The target is a LuxR family transcriptional regulator from Bacillota, possibly a single domain of the full protein. Its binding site is mostly helical, with a stretch of hydrophobic side chains interspersed with charged ones.

Target sequence: MYVARQISHEKRAGYLFDNLLSHLILTKCVNLMTLPAALGLSPREVDVLRLVGEGFSNEEIGEKLYLSSGTVRNYVSVLLEKLTLRDRTQLAIFYNKHF

The starting design, an 80-residue helical minibinder: SNPLMAEIERIMQEVKDLIKERAEAKSYRESRNVSIRIMRKIDELIRKANEVKNIQARIDVRKQIPRLLLEFLAVVKANQ

Predicted starting complex, target first:
Amino acid sequence: MYVARQISHEKRAGYLFDNLLSHLILTKCVNLMTLPAALGLSPREVDVLRLVGEGFSNEEIGEKLYLSSGTVRNYVSVLLEKLTLRDRTQLAIFYNKHF
Amino acid sequence: SNPLMAEIERIMQEVKDLIKERAEAKSYRESRNVSIRIMRKIDELIRKANEVKNIQARIDVRKQIPRLLLEFLAVVKANQ
């Protein structure tokens, strides 16, 4: 038997809250599943890591990102520390293994 | 033992207990208040998980949080 559901004011407010809550829950799930967030990397750090993994030099990365090669070198150092990697070759390997 | 990992497990258990409390709530006001508490604890859990220094361990811990969130989502949708 089908019963038509009649929504009271309080029950309607409950539906609205639960719908917003469901959206928030799913958004948090998606964000938690992103690898950069899991690694603690900023968007700029991800850009540098990607370009290192694609085989670009610090000068080439600087041209693409509008940064000096010195600034790129600093990002590489930060990435090595955050990812606990020894050198640039290991950054490239890490990127291509995990991304 | 690792104190950070122990605290993470404690917070995860608190979230599981709150999800059960939400599932047993008898009013919209009660369920709303418990849901807000769950989301605050989830945010605390995310912050603690992000403090884990070992990269693989951090990835592993962070993967468990969506499982809790999906348990919570199932309870939220069961009322519809």

All structures and binding effects described here are computed rather than measured. Each mutant is built on the current lead, initially the starting design, and its mutations are kept only where stated.

The first mutant changes N to M at position 50, I to K at 55 and R to F at 62. N50 has no steady contact, while I55 touches target L83 and R62 target A38. The variant is predicted to perform on par with the starting design. F62 reaches target L32, A37 and A38, but M50 and K55 make only glancing contacts and binder R58 loses a hydrogen bond, so gains and losses may cancel.

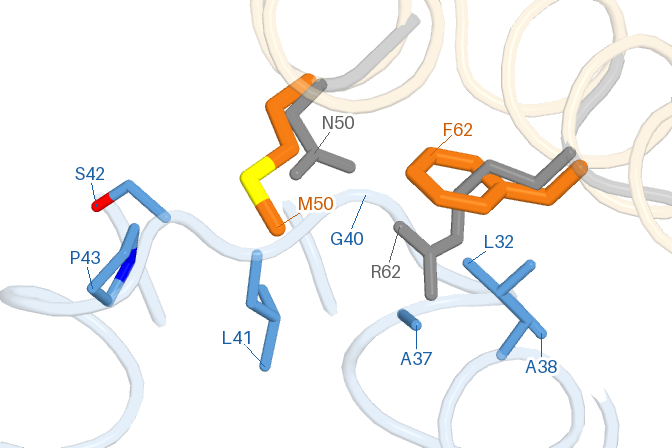
R to F at 62 and N to M at 50 near target L32, A38 and L41, with the old binder overlaid on the new pose (old side chains gray, new orange, target blue). The close-ups each come from a single predicted structure, whose polar contacts are dashed; some don't hold up in repeat predictions, and the text doesn't count them.

The next changes N to Q at position 50, which lacks a partner, and P to V at 66, which rests on target L32 and M33. The binder ends up with better predicted binding and becomes the current lead. The longer Q50 hydrogen-bonds to the backbone of target A38, and V66 adds target C29. Removing proline may also steady helix 3.

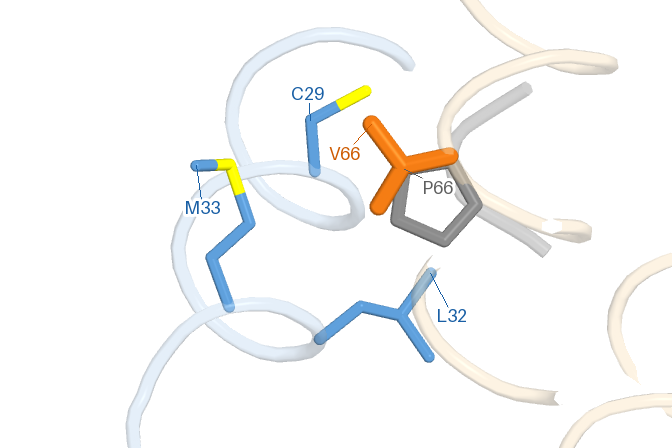
P to V at 66, with target C29, L32 and M33.

The third mutant combines I to E at position 46, Q to E at 56 and R to I at 62. I46 touches target L32, Q56 has no steady partner, and R62 lies against target L32 and A38 while hydrogen-bonding to the nearby backbone. The predicted effect on affinity is strongly beneficial, and all three mutations join the current lead. E46 forms a salt bridge with target K28, E56 pairs with target K97 and hydrogen-bonds to H98, and I62 retains the nonpolar contacts. Binder R58 shifts to the backbone of target K82. Matching the lysines with acids plausibly helps, although no mutation is tested alone.

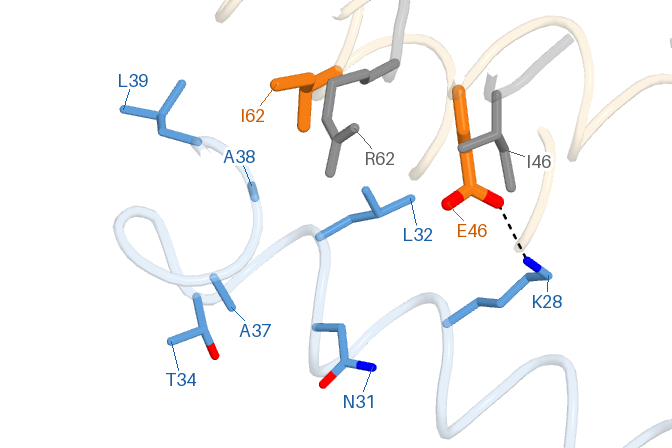
R to I at 62 and I to E at 46, with target K28, L32 and A38.

M to I at position 39 and F to M at 72 alter residues touching target L21, L24 and K28, and target L21 and I25, respectively. Predicted affinity hardly moves. I39 loses target K28, but both replacements preserve the hydrophobic contacts, which may be sufficient.

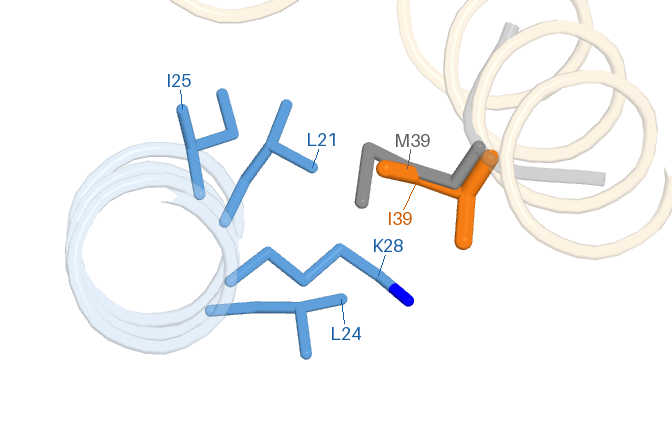
M to I at 39, with target L21, L24, I25 and K28.

Another mutant changes Y to F at position 28, V to N at 66 and F to T at 72. Y28 touches target E10, K11 and G14, V66 target L32 and M33, and F72 target L21 and I25. It is predicted to perform far worse than the current lead. The new residues keep only target G14, L32 and I25, respectively. Polar side chains facing hydrophobic surface are a likely cause.

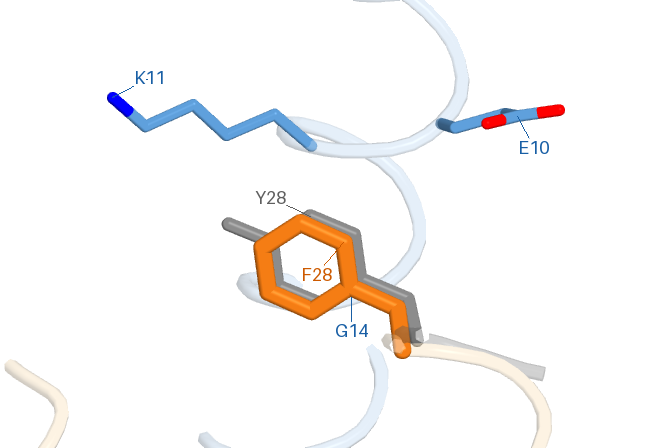
Y to F at 28, with target E10, K11 and G14.

R to E at position 58 comes with V to R at 66 and Q to R at 80. R58 hydrogen-bonds to target T84 and the K82 backbone, V66 covers target L32 and M33, and Q80 grazes the surface around target Y15. Modelled binding ends up much weaker. E58 trades its hydrogen bonds for contact with target L39, R66 loses target L32, and R80 rests on target Y15. The missing bonds and a charge on a nonpolar patch probably both matter.

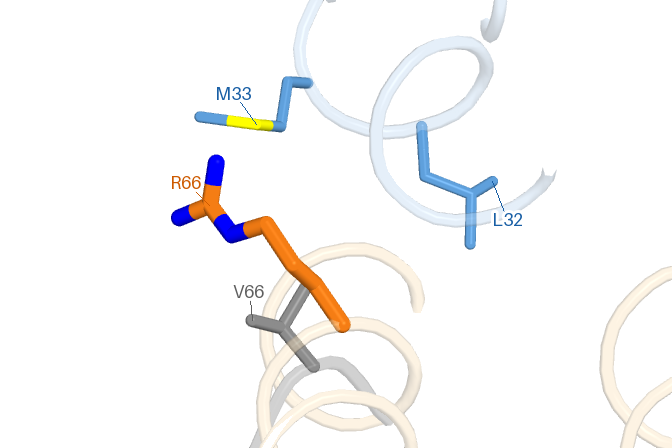
V to R at 66, with target L32 and M33.

Next are Q to L at position 50, L to M at 73 and N to K at 79. Q50 bonds to target A38, L73 touches target S22, I25 and L26, and N79 brushes target D18. The expected effect on affinity is detrimental. M73 keeps the same partners and K79 has none. L50 touches target L39 but cannot form a side-chain hydrogen bond, a possible cost.

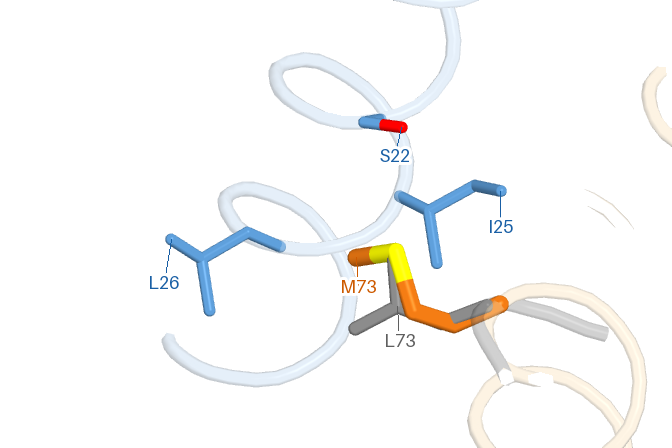
L to M at 73, with target S22, I25 and L26.

S to Y at position 27, a loop site without steady contacts, accompanies Y to D at 28, which lies against target E10, K11 and G14. Computed affinity stays about level. Y27 finds no partner and D28 only skims the target, suggesting that this end of helix 2 contributes little.

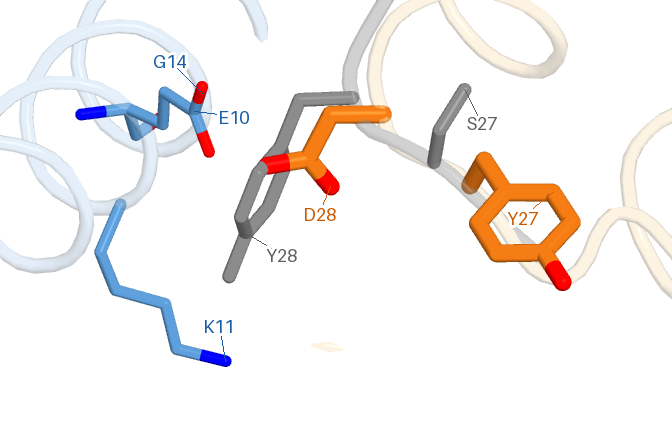
Y to D at 28 and S to Y at 27, with target E10, K11 and G14.

In helix 3, I to L at position 59 and L to Y at 70 replace residues touching target L35, F94 and H98, and target C29, respectively. The variant is predicted to underperform the current lead. These contacts persist and L59 adds target L39, which binder I55 loses. The contacts offer no clear explanation.

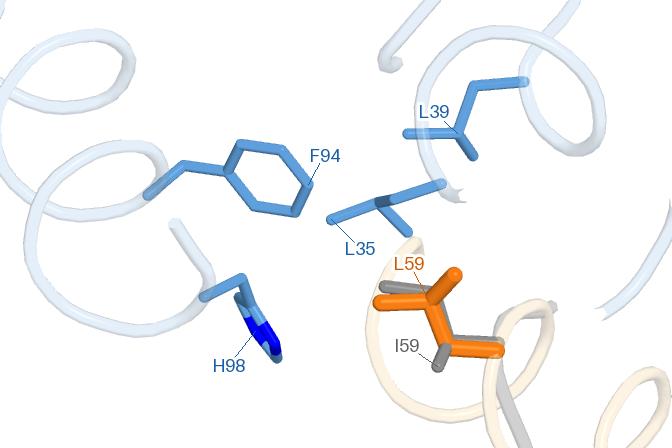
I to L at 59, with target L35, L39, F94 and H98.

S to F at position 35, beside target F17, is paired with L to I at 70, beside target C29. The binder is expected to bind less well. F35 reaches target L21 and I25, binder M39 loses target L21, and I70 scarcely meets target C29. The bulky ring may crowd its neighbors.

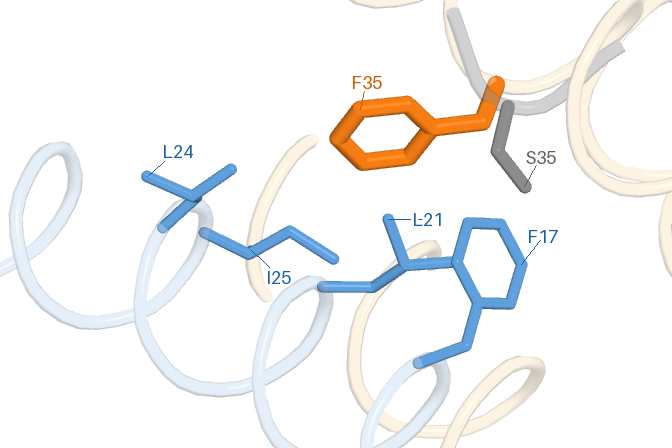
S to F at 35, with target F17, L21, L24 and I25.

R to N at position 32 and I to M at 55 alter residues resting on target F17 and on target L39, L83 and F94, respectively. The modelled effect on affinity is strongly detrimental. Both replacements keep the same partners, so the contacts do not account for the drop.

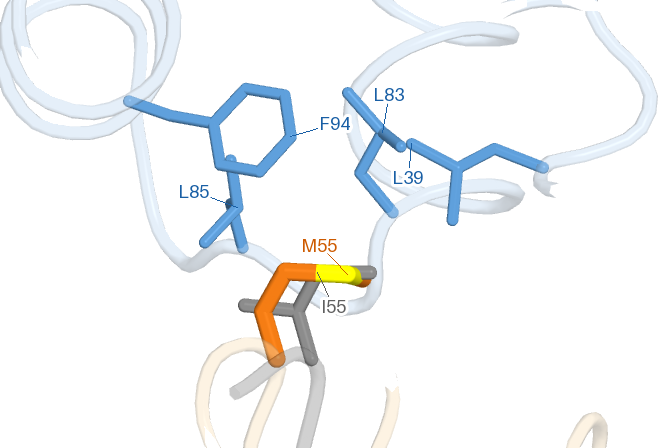
I to M at 55, with target L39, L83, L85 and F94.

The following mutant changes Y to L at position 28, I to V at 55 and E to Q at 56. Their original partners include target K11, L39 and K97, respectively. Predicted affinity moves downward. L28 loses target K11, the shorter V55 loses target L39, and Q56 hydrogen-bonds to target K97 and H98 without a salt bridge. Reduced packing and the missing charge are plausible causes.

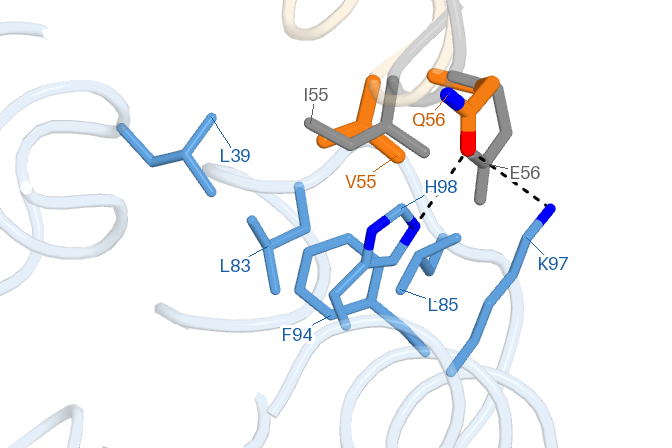
I to V at 55 and E to Q at 56, with target L39, L83, F94, K97 and H98.

R to N at position 22 is combined with I to V at 42 and I to Q at 65. R22, in helix 1, pairs with target D18, I42 grazes target K28, and I65 touches target L32. The variant is computed to perform worse than the current lead. V42 meets target K28 and Q65 stays on target L32, but N22 disengages. The lost salt bridge or the added polarity at 65 could be responsible.

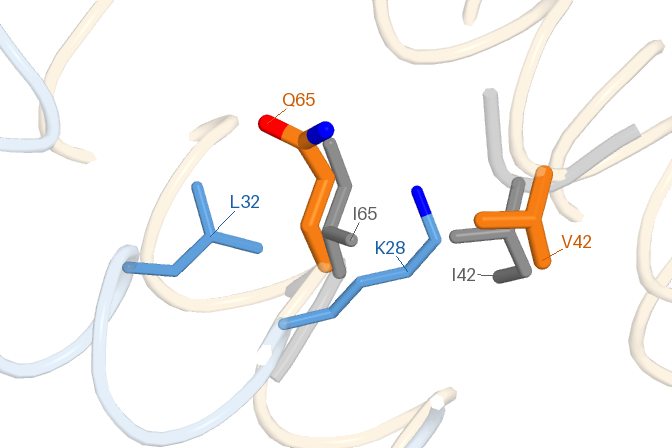
I to Q at 65 and I to V at 42, with target K28 and L32.

Y to F at position 28 returns with Q to P at 50 and R to A at 67. Y28 touches target E10, K11 and G14, Q50 bonds to target A38, and R67 has no steady partner. Predicted binding ends up about as good as before. F28 keeps only target G14, and neither P50 nor A67 engages the target. The Q50 hydrogen bond thus appears dispensable, so its loss alone is unlikely to explain the earlier result with leucine there.

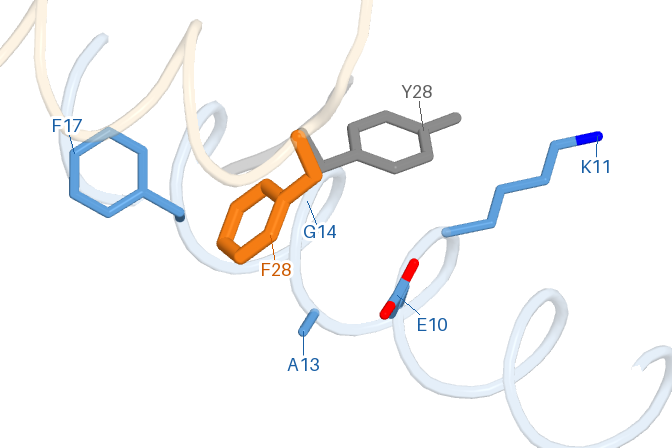
Y to F at 28, with target E10, K11, G14 and F17.

I to Q at position 42, which brushes target K28, accompanies F to I at 72, which spans target L21 and I25. The predicted effect on affinity is a large loss. Q42 disengages, I72 loses target L21, and binder I65 loses target L32. Reach may matter at 72, since the tolerated methionine retains target L21 whereas threonine and isoleucine do not.

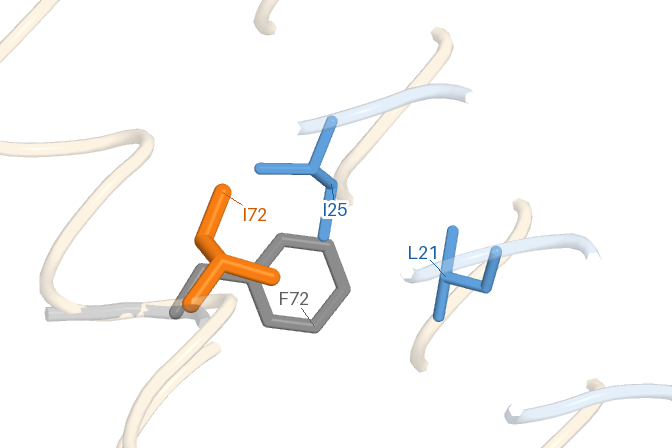
F to I at 72, with target L21 and I25.

Another mutant changes R to Y at position 32, E to W at 56 and L to M at 69. R32 touches target F17, E56 target K97 and H98, and L69 target I25, K28 and C29. Computed affinity falls sharply. Y32 keeps its partner, W56 rests on target F94 and H98 without the salt bridge, and M69 exchanges target I25 for L32. Either lost interaction could contribute.

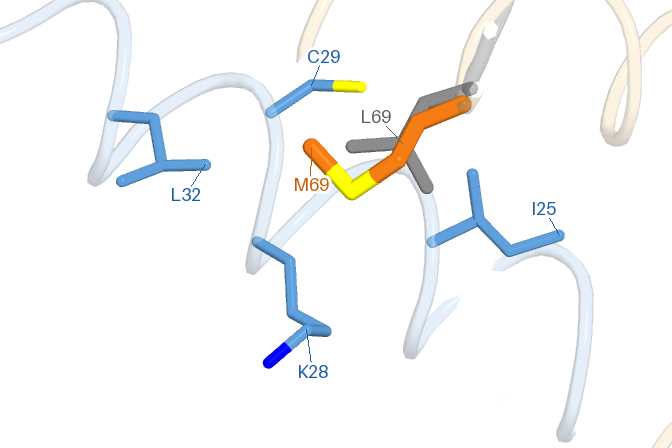
L to M at 69, with target I25, K28, C29 and L32.

R to E at position 22, the partner of target D18, is paired with L to I at 69, which sits among target I25, K28 and C29. The variant is predicted to perform far below the current lead. E22 has no steady contact and may be repelled by target D18, while I69 loses target I25.

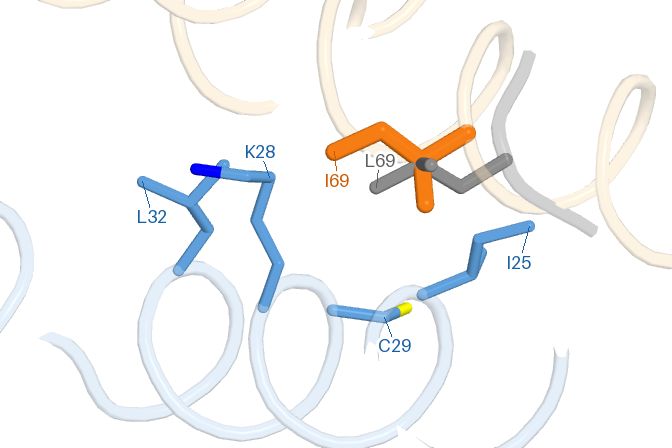
L to I at 69, with target I25, K28, C29 and L32.

E to Y at position 46 and R to F at 58 replace the polar partners of target K28 and of target K82 and T84, respectively. Modelled binding ends up much worse. Y46 touches target L32 and F58 target A38 and L39, but aromatic packing apparently cannot replace the salt bridge and hydrogen bonds.

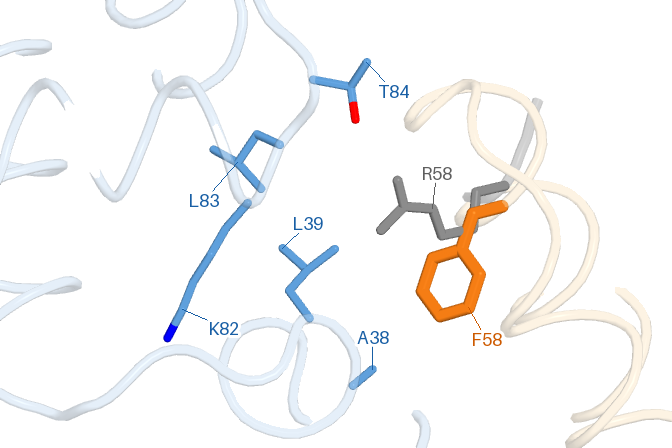
R to F at 58, with target A38, L39, K82 and T84.

Y to R at position 28 comes with R to Q at 58 and L to M at 69. Y28 touches target E10, K11 and G14, R58 target K82 and T84, and L69 target I25, K28 and C29. The expected effect on affinity is strongly detrimental. R28 gains a salt bridge to target D18, but Q58 lacks the hydrogen bonds and M69 again leaves target I25, losses that probably outweigh the gain.

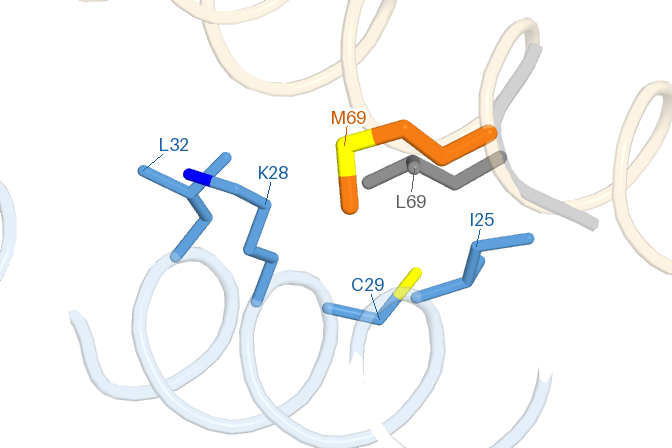
L to M at 69, with target I25, K28, C29 and L32.

The best design overall is the third mutant, with a confidently modelled interface and far better predicted binding than the start. It carries I to E at position 46, N to Q at 50, Q to E at 56, R to I at 62 and P to V at 66.

Final sequence: SNPLMAEIERIMQEVKDLIKERAEAKSYRESRNVSIRIMRKIDELERKAQEVKNIEARIDVIKQIVRLLLEFLAVVKANQ

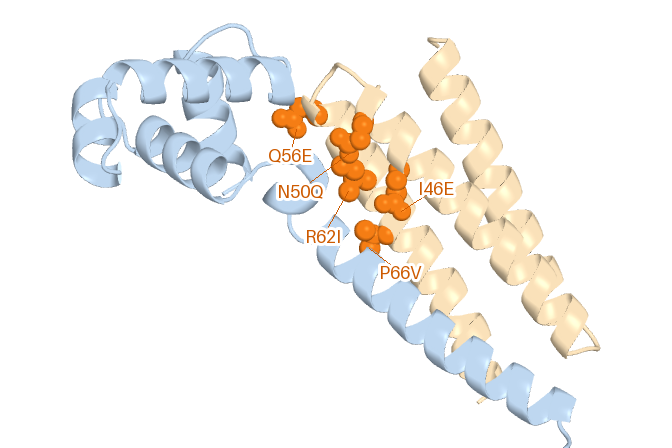
The final complex, with the target pale blue, the binder pale orange and side chains that differ from the start as orange spheres.

The predictions favor a hydrophobic face on binder helices 2 and 3, bordered by matched charges, although each preference is inferred from combined mutations. That face uses isoleucines at 55, 59, 62 and 65, valine at 66, leucine at 69 to reach target I25, and nonpolar side chains at 39 and 72 that reach target L21. Around it, they favor acids at 46 and 56 opposite target K28 and K97, arginine at 22 for target D18, and arginine at 58 for target T84 and the K82 backbone. Binder position 28 appears permissive. The changes to avoid, on these predictions, are polar residues at 65, 66 or 72, a bulky ring at 35, removal of the charged partners, and even conservative changes of shape at 55 and 69.